The target is the ASCH protein from the Streptococcus anginosus group, possibly a single domain of it: MNLIELSGKYPRAEVWAHPDEFPNLYDLTLRGVKQATSSWFEEYEKDKESLPKVGEVSIMLDRMENPSRALVMVTKEVLVRPFHQVTAEEAFLEGEGNRSLRDWQTIFGDYWRKTLPEEGLEF

The starting design is an 87-residue minibinder: NNGGKEVYIADIEIPLPPNPDIGRVARFLKYLEKELKAPKLVFTIQGDVVLVRMKALMSSAEDYAEQILRLAKESGFKIKVTVRKSQ

Computed backbone of the complex, before any changes:
Amino acid sequence: MNLIELSGKYPRAEVWAHPDEFPNLYDLTLRGVKQATSSWFEEYEKDKESLPKVGEVSIMLDRMENPSRALVMVTKEVLVRPFHQVTAEEAFLEGEGNRSLRDWQTIFGDYWRKTLPEEGLEF
Amino acid sequence: NNGGKEVYIADIEIPLPPNPDIGRVARFLKYLEKELKAPKLVFTIQGDVVLVRMKALMSSAEDYAEQILRLAKESGFKIKVTVRKSQ
Repeated sequence: MNLIELSGKYPRAEVWAHPDEFPNLYDLTLRGVKQATSSWFEEYEKDKESLPKVGEVSIMLDRMENPSRALVMVTKEVLVRPFHQVTAEEAFLEGEGNRSLRDWQTIFGDYWRKTLPEEGLEF
Repeated sequence: NNGGKEVYIADIEIPLPPNPDIGRVARFLKYLEKELKAPKLVFTIQGDVVLVRMKALMSSAEDYAEQILRLAKESGFKIKVTVRKSQ
């Protein structure tokens, strides 16, 4: 799979990867276990960036350092909700950990408590 | 407390030669991410140029641009960089 060919086909698609420290997330996505990703809404507002739109295409790499594989990602749904209102179904679709809501809250809560202050935001 | 630092967003343009080595570009972007602590960088490839967006906690726009340009020169890339303050 050639990134140049994909970018030619989808010239406005943003290219991105999960942190290289989490190499399993690409494979979870490839296997269909991971069908959703979560981001912190205030980051979009702070950076004056629009939310993803339904139908929007992006290209996800297996890793940033020496990438070898890529997936074409199509946004099918965009949901904005408070952290504590994420549902068990949504956590299951995120596909991380044991796929339960409780595990989702632990994984993402720990992540955002660490990372948001680095951007001048609060969890 | 950010110690007098604020979040800045850098927009970087990396010209590509014919038959470009995208792996080399990706390694350079990873190097920038690591050295400047700029997670979640994104890029697009538009013809013969890679357009990169990268944010980091820095003391000024000028300092951020200077660090990016220094790392690019060190890595053998000639780039264009502009920086704006995040909200």

The site on the target includes a hydrophobic patch around Leu3, Ile4, Val15, Leu61, Met64 and Pro67, along with many acidic residues, among them Glu14, Asp20, Glu43, Asp47, Glu49, Glu118 and Glu119. All structures and binding outcomes here are predicted by computer, not measured. Each new design mutates the best design so far and is compared with it.

What does G4N+K85R do, near the binder's two ends? The modelled interaction is essentially unchanged, and neither mutation is kept. Neither position makes steady contact with the target, before or after.

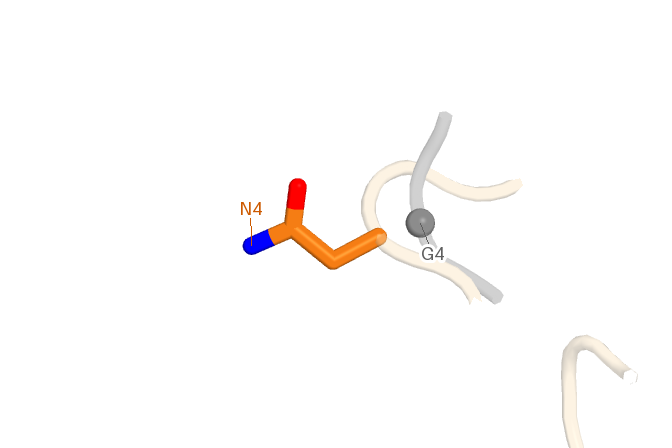
G4N, with no target residue near enough to draw; close-ups show old side chains in gray, new ones in orange and target residues in blue. The close-ups each come from a single predicted structure, whose polar contacts are dashed; the text counts only contacts that most of the models share.

What follows from K55E, in the binder's third strand? The modelled interaction gets far weaker, and the mutation is dropped. Lys55 forms salt bridges with the target's Asp47 and Glu119. Glutamate probably turns that attraction into repulsion, though this design has no reliable pose to inspect.

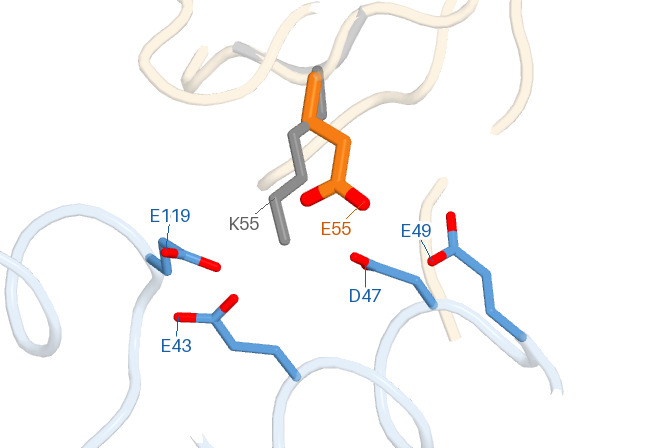
K55E laid onto the earlier pose, with the target's Glu43, Asp47, Glu49 and Glu119.

How does T44I, in the second strand, fare? The predicted effect is positive, making this the best design so far. Both threonine and isoleucine rest against the target's Glu14, so no new partner explains the gain. Isoleucine suits a strand and may cover the nonpolar stem of that glutamate better.

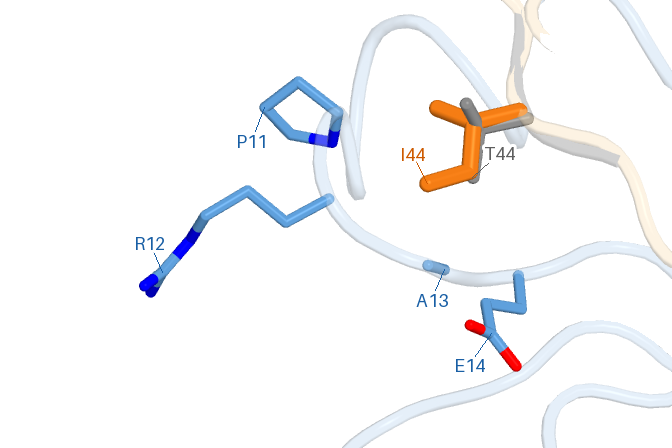
T44I beside the target's Pro11, Arg12, Ala13 and Glu14.

What about F43I, next door? The modelled interaction becomes much weaker, so phenylalanine stays. The binder's Phe43 lies against the target's Val15, Leu61 and Met64 and forms a backbone hydrogen bond with Val15. The new design cannot be placed with confidence; a smaller, branched side chain probably fills this patch less well than the ring.

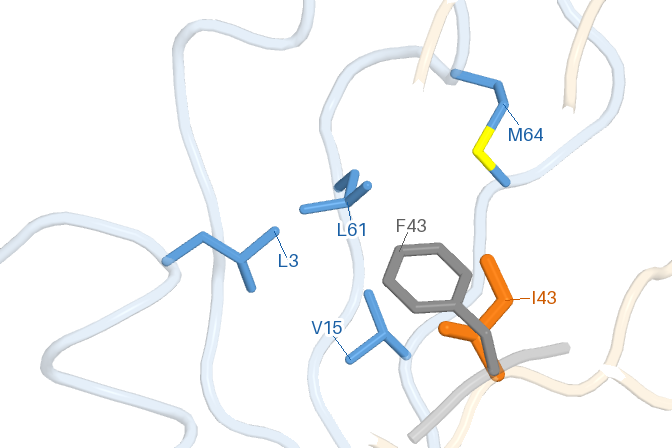
F43I laid onto the earlier pose, with the target's Leu3, Val15, Leu61 and Met64.

What happens with I45V+R53G, in the second and third strands? The predicted effect is strongly negative, and both are discarded. Ile45 touches the target's Leu3 and Ser7, while Arg53 pairs with its Glu14 and Glu49. Valine shortens the first side chain and glycine removes the second. Either could explain the loss, and no dependable pose emerges.

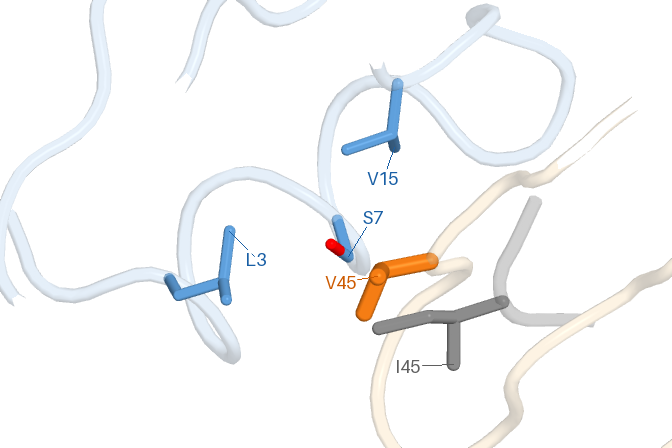
I45V with the target's Leu3, Ser7 and Val15.

How does K40R+L57A, in a loop and the third strand, compare? The modelled interaction gets weaker, and the pair is set aside. Arg40 keeps the lysine's salt bridge to the target's Glu43 and adds one to Glu119. However, Ala57 loses the leucine's contact with the target's Glu118, and the binder's Lys30 leaves the target's Met64. Lost packing may outweigh the added charge pairing.

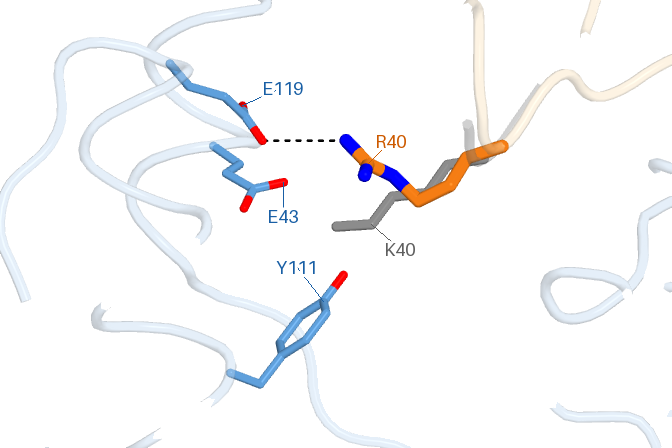
K40R with the target's Glu43, Tyr111 and Glu119.

What comes of I9K+I45R, in the first two strands? The predicted effect is sharply negative, so both isoleucines remain. Ile9 sits against the target's Asp47, and Ile45 against its Leu3 and Ser7. The new pose is uncertain. A charge beside Leu3 could be costly even on this acidic target, but the two mutations cannot be judged separately.

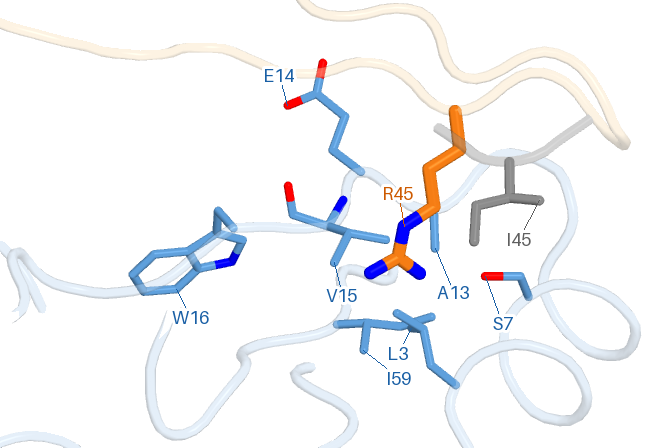
I45R laid onto the earlier pose, with the target's Leu3, Ser7, Ala13, Glu14, Val15, Trp16 and Ile59.

What does A26L+M58A do, in the first helix and third strand? The modelled interaction gets far stronger, and this becomes the best design so far. Ala26 touches only the target's Pro67, whereas leucine also reaches Leu3. Elsewhere, the binder's Arg27 gains contact with the target's Glu65, and its Ser86 and Gln87 add contacts with the target's Lys46. Position 58 has no steady partner either way, so fuller hydrophobic packing at 26 is the likelier cause, though it is not tested alone.

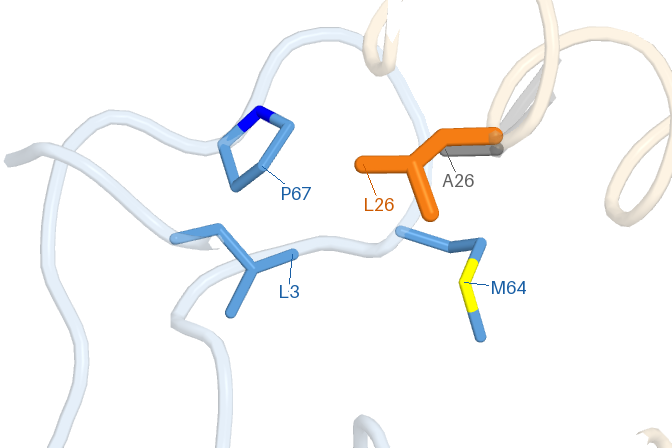
A26L with the target's Leu3, Met64 and Pro67.

How does P39K+V42K fare, in the second strand and the loop before it? The predicted effect is positive, and both mutations join the best design so far. Pro39 has no steady partner, but Lys39 forms a salt bridge with the target's Glu118. Val42 only grazes the target's Glu14, Val15 and Trp16, while Lys42 lies along Glu14 and pairs with both it and Glu49. Each lysine finds opposite charge, and either or both may account for the gain.

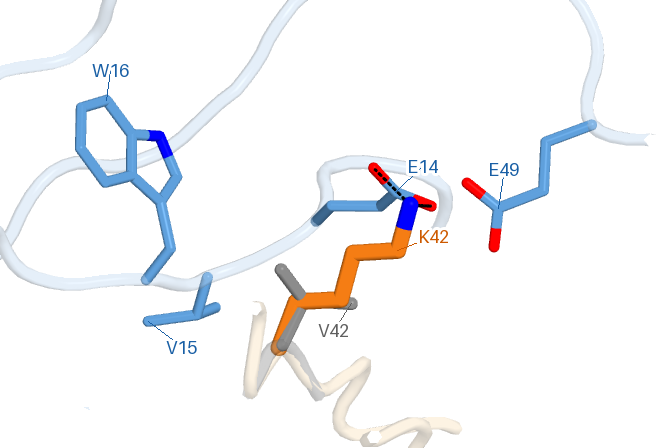
V42K with the target's Glu14, Val15, Trp16 and Glu49.

What about A65R, in the second helix? The predicted effect is neutral, and the mutation is not kept. Neither side chain steadily touches the target, so the added charge apparently has nothing to pair with.

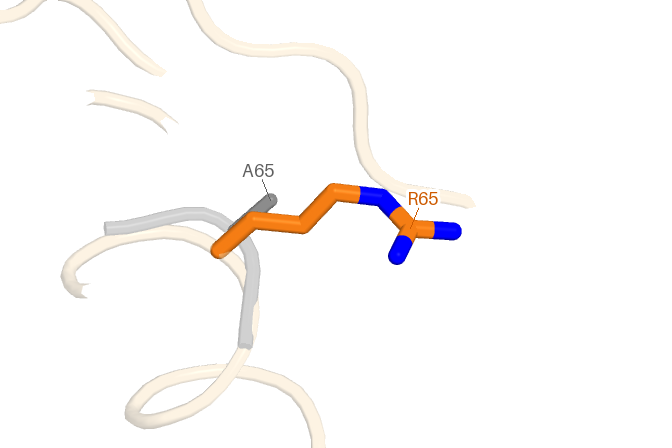
A65R, with no target residue near enough to draw.

What follows from L26W+L41V, in the first helix and a loop? The modelled interaction gets much weaker, and both leucines stay. In the best design so far, Leu26 contacts the target's Met64 and Pro67; tryptophan contacts Leu3 and Pro67 instead. Leu41 also rests on Met64, but valine only brushes it and Trp16. The binder's Phe43 loses the target's Leu3 too. Excess bulk at 26, too little at 41, or both may disturb this hydrophobic cluster.

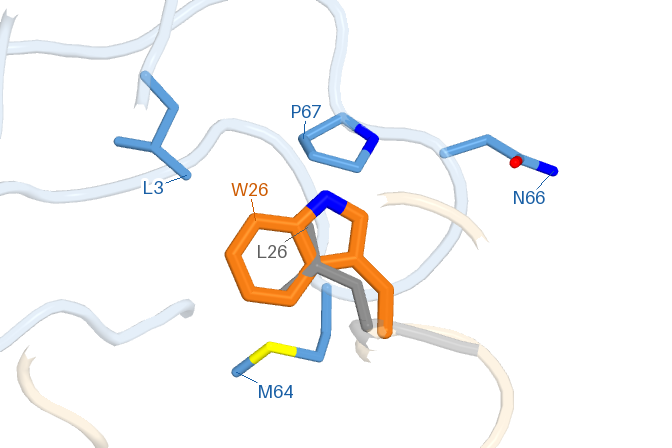
L26W with the target's Leu3, Met64, Asn66 and Pro67.

What happens with P20R, in the loop before the first helix? The modelled interaction stays about the same, and proline is retained. Pro20 lies against the target's Ile4, which arginine scarcely reaches. The binder's Ser86 also loses a hydrogen bond to the backbone of the target's Lys46, and its Gln87 leaves the target's Lys48. These losses appear to cost little.

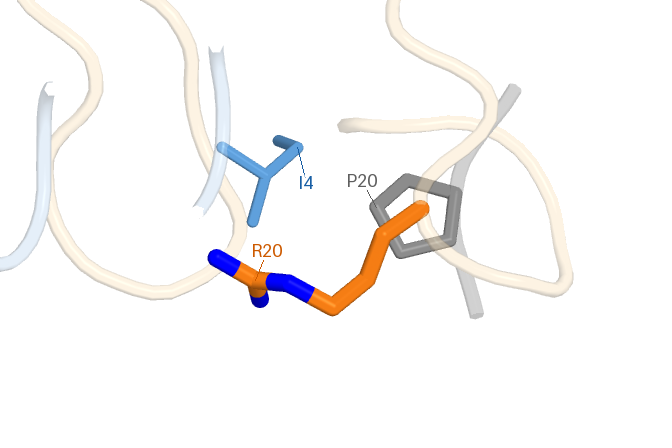
P20R beside the target's Ile4.

How does L41W+Q87G compare, with one mutation in a loop and one at the C-terminus? The predicted effect is negative, and neither is carried forward. Trp41 still touches the target's Met64. Gly87 keeps the backbone hydrogen bond to the target's Lys46 but loses the glutamine's packing against Lys48. Among other shifts, the binder's Glu33 approaches the target's like-charged Asp20, and its Asn2 loses a hydrogen bond to the target's Glu118. No single cause stands out.

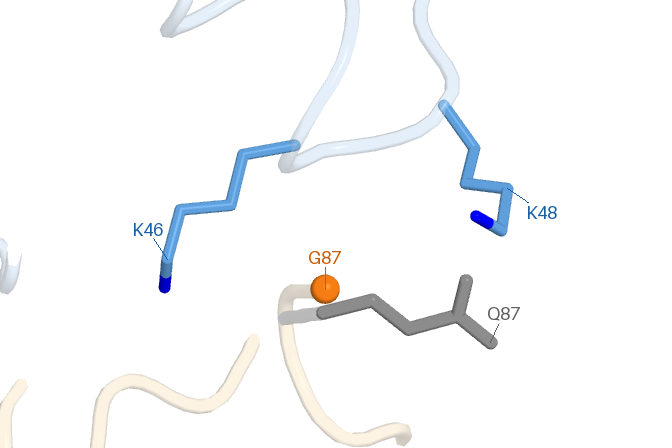
Q87G with the target's Lys46 and Lys48.

What does K30N do, in the first helix? The modelled interaction hardly changes, so lysine stays. Lys30 forms a salt bridge with the target's Asp20 and touches Glu65. Asparagine gives up the bridge, but hydrogen-bonds to Glu65 and touches Met64. The binder's Lys34 takes over the pairing with Asp20, which may compensate.

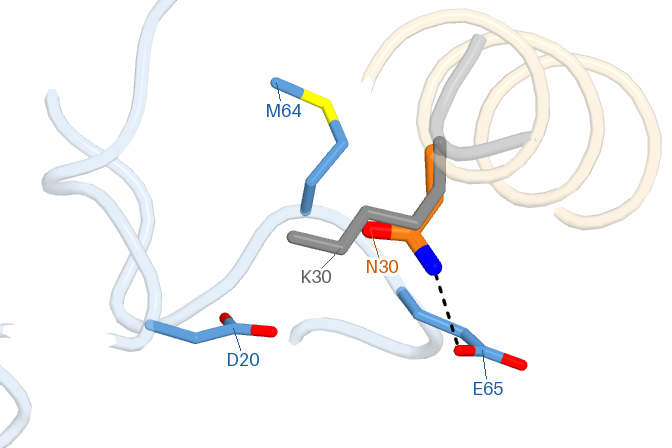
K30N with the target's Asp20, Met64 and Glu65.

What comes of F43I+R84Y, in the second and fourth strands? The predicted effect is strongly negative, and both are dropped. Ile43 keeps the backbone bond to the target's Val15 and the packing against Val15 and Met64, but misses Leu3. Tyr84 loses the arginine's hydrogen bond to the backbone of the target's Asp47, and the binder's Lys39 trades the target's Glu118 for Glu43 and Glu119. Given its earlier result alone, F43I may be enough to explain the drop.

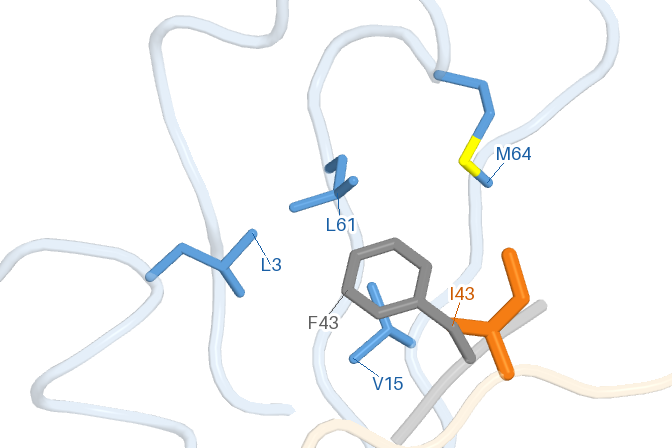
F43I with the target's Leu3, Val15, Leu61 and Met64.

How does F43M+R53P fare, in the second and third strands? The modelled interaction gets far weaker, and the pair is discarded. Methionine, like isoleucine, holds on to the target's Val15 and Met64 but loses Leu3. Proline removes the salt bridge from Arg53 to the target's Glu49 and may distort the strand. The pose shifts, and the binder's Val7 and Ile9 leave the target's Glu119 and Asp47. Either mutation could be responsible.

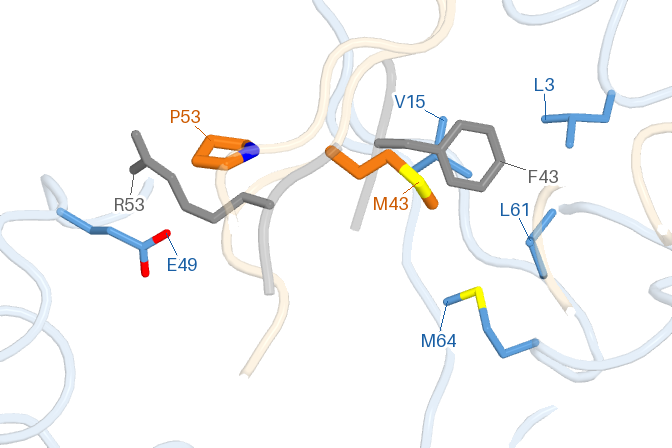
F43M+R53P with the target's Leu3, Val15, Glu49, Leu61 and Met64.

The best design overall carries A26L+P39K+V42K+T44I+M58A, and its modelled interaction is far stronger than that of the starting design: NNGGKEVYIADIEIPLPPNPDIGRVLRFLKYLEKELKAKKLKFIIQGDVVLVRMKALASSAEDYAEQILRLAKESGFKIKVTVRKSQ

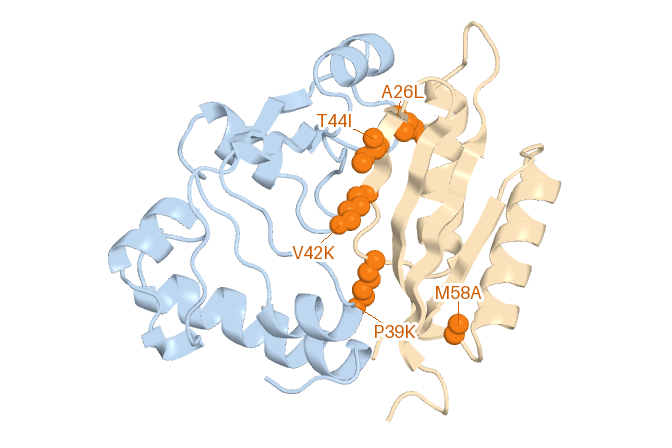
The final complex, with the target in pale blue, the binder in pale orange and side chains that differ from the start as orange spheres.

The predictions favor a binder that covers the target's hydrophobic patch and meets the nearby acids with positive charge. At the center, the binder's Phe43 packs against the target's Leu3, Val15 and Met64 while bonding to the Val15 backbone. Isoleucine is preferred over threonine at binder position 44. Leucines at 26 and 41 and isoleucine at 45 complete the packing, although the evidence for them comes from paired mutations.

Around that center, the predictions favor the binder's Lys55, facing the target's Glu43, Asp47 and Glu119. Paired mutations also support the binder's Lys39 near the target's Glu118, and its Lys42 and Arg53 near the target's Glu14 and Glu49. They argue against an acid at 55 or a smaller side chain at 43, and less directly against shrinking or enlarging the packing residues or losing Arg53. Positive charge added away from the target brings no predicted gain.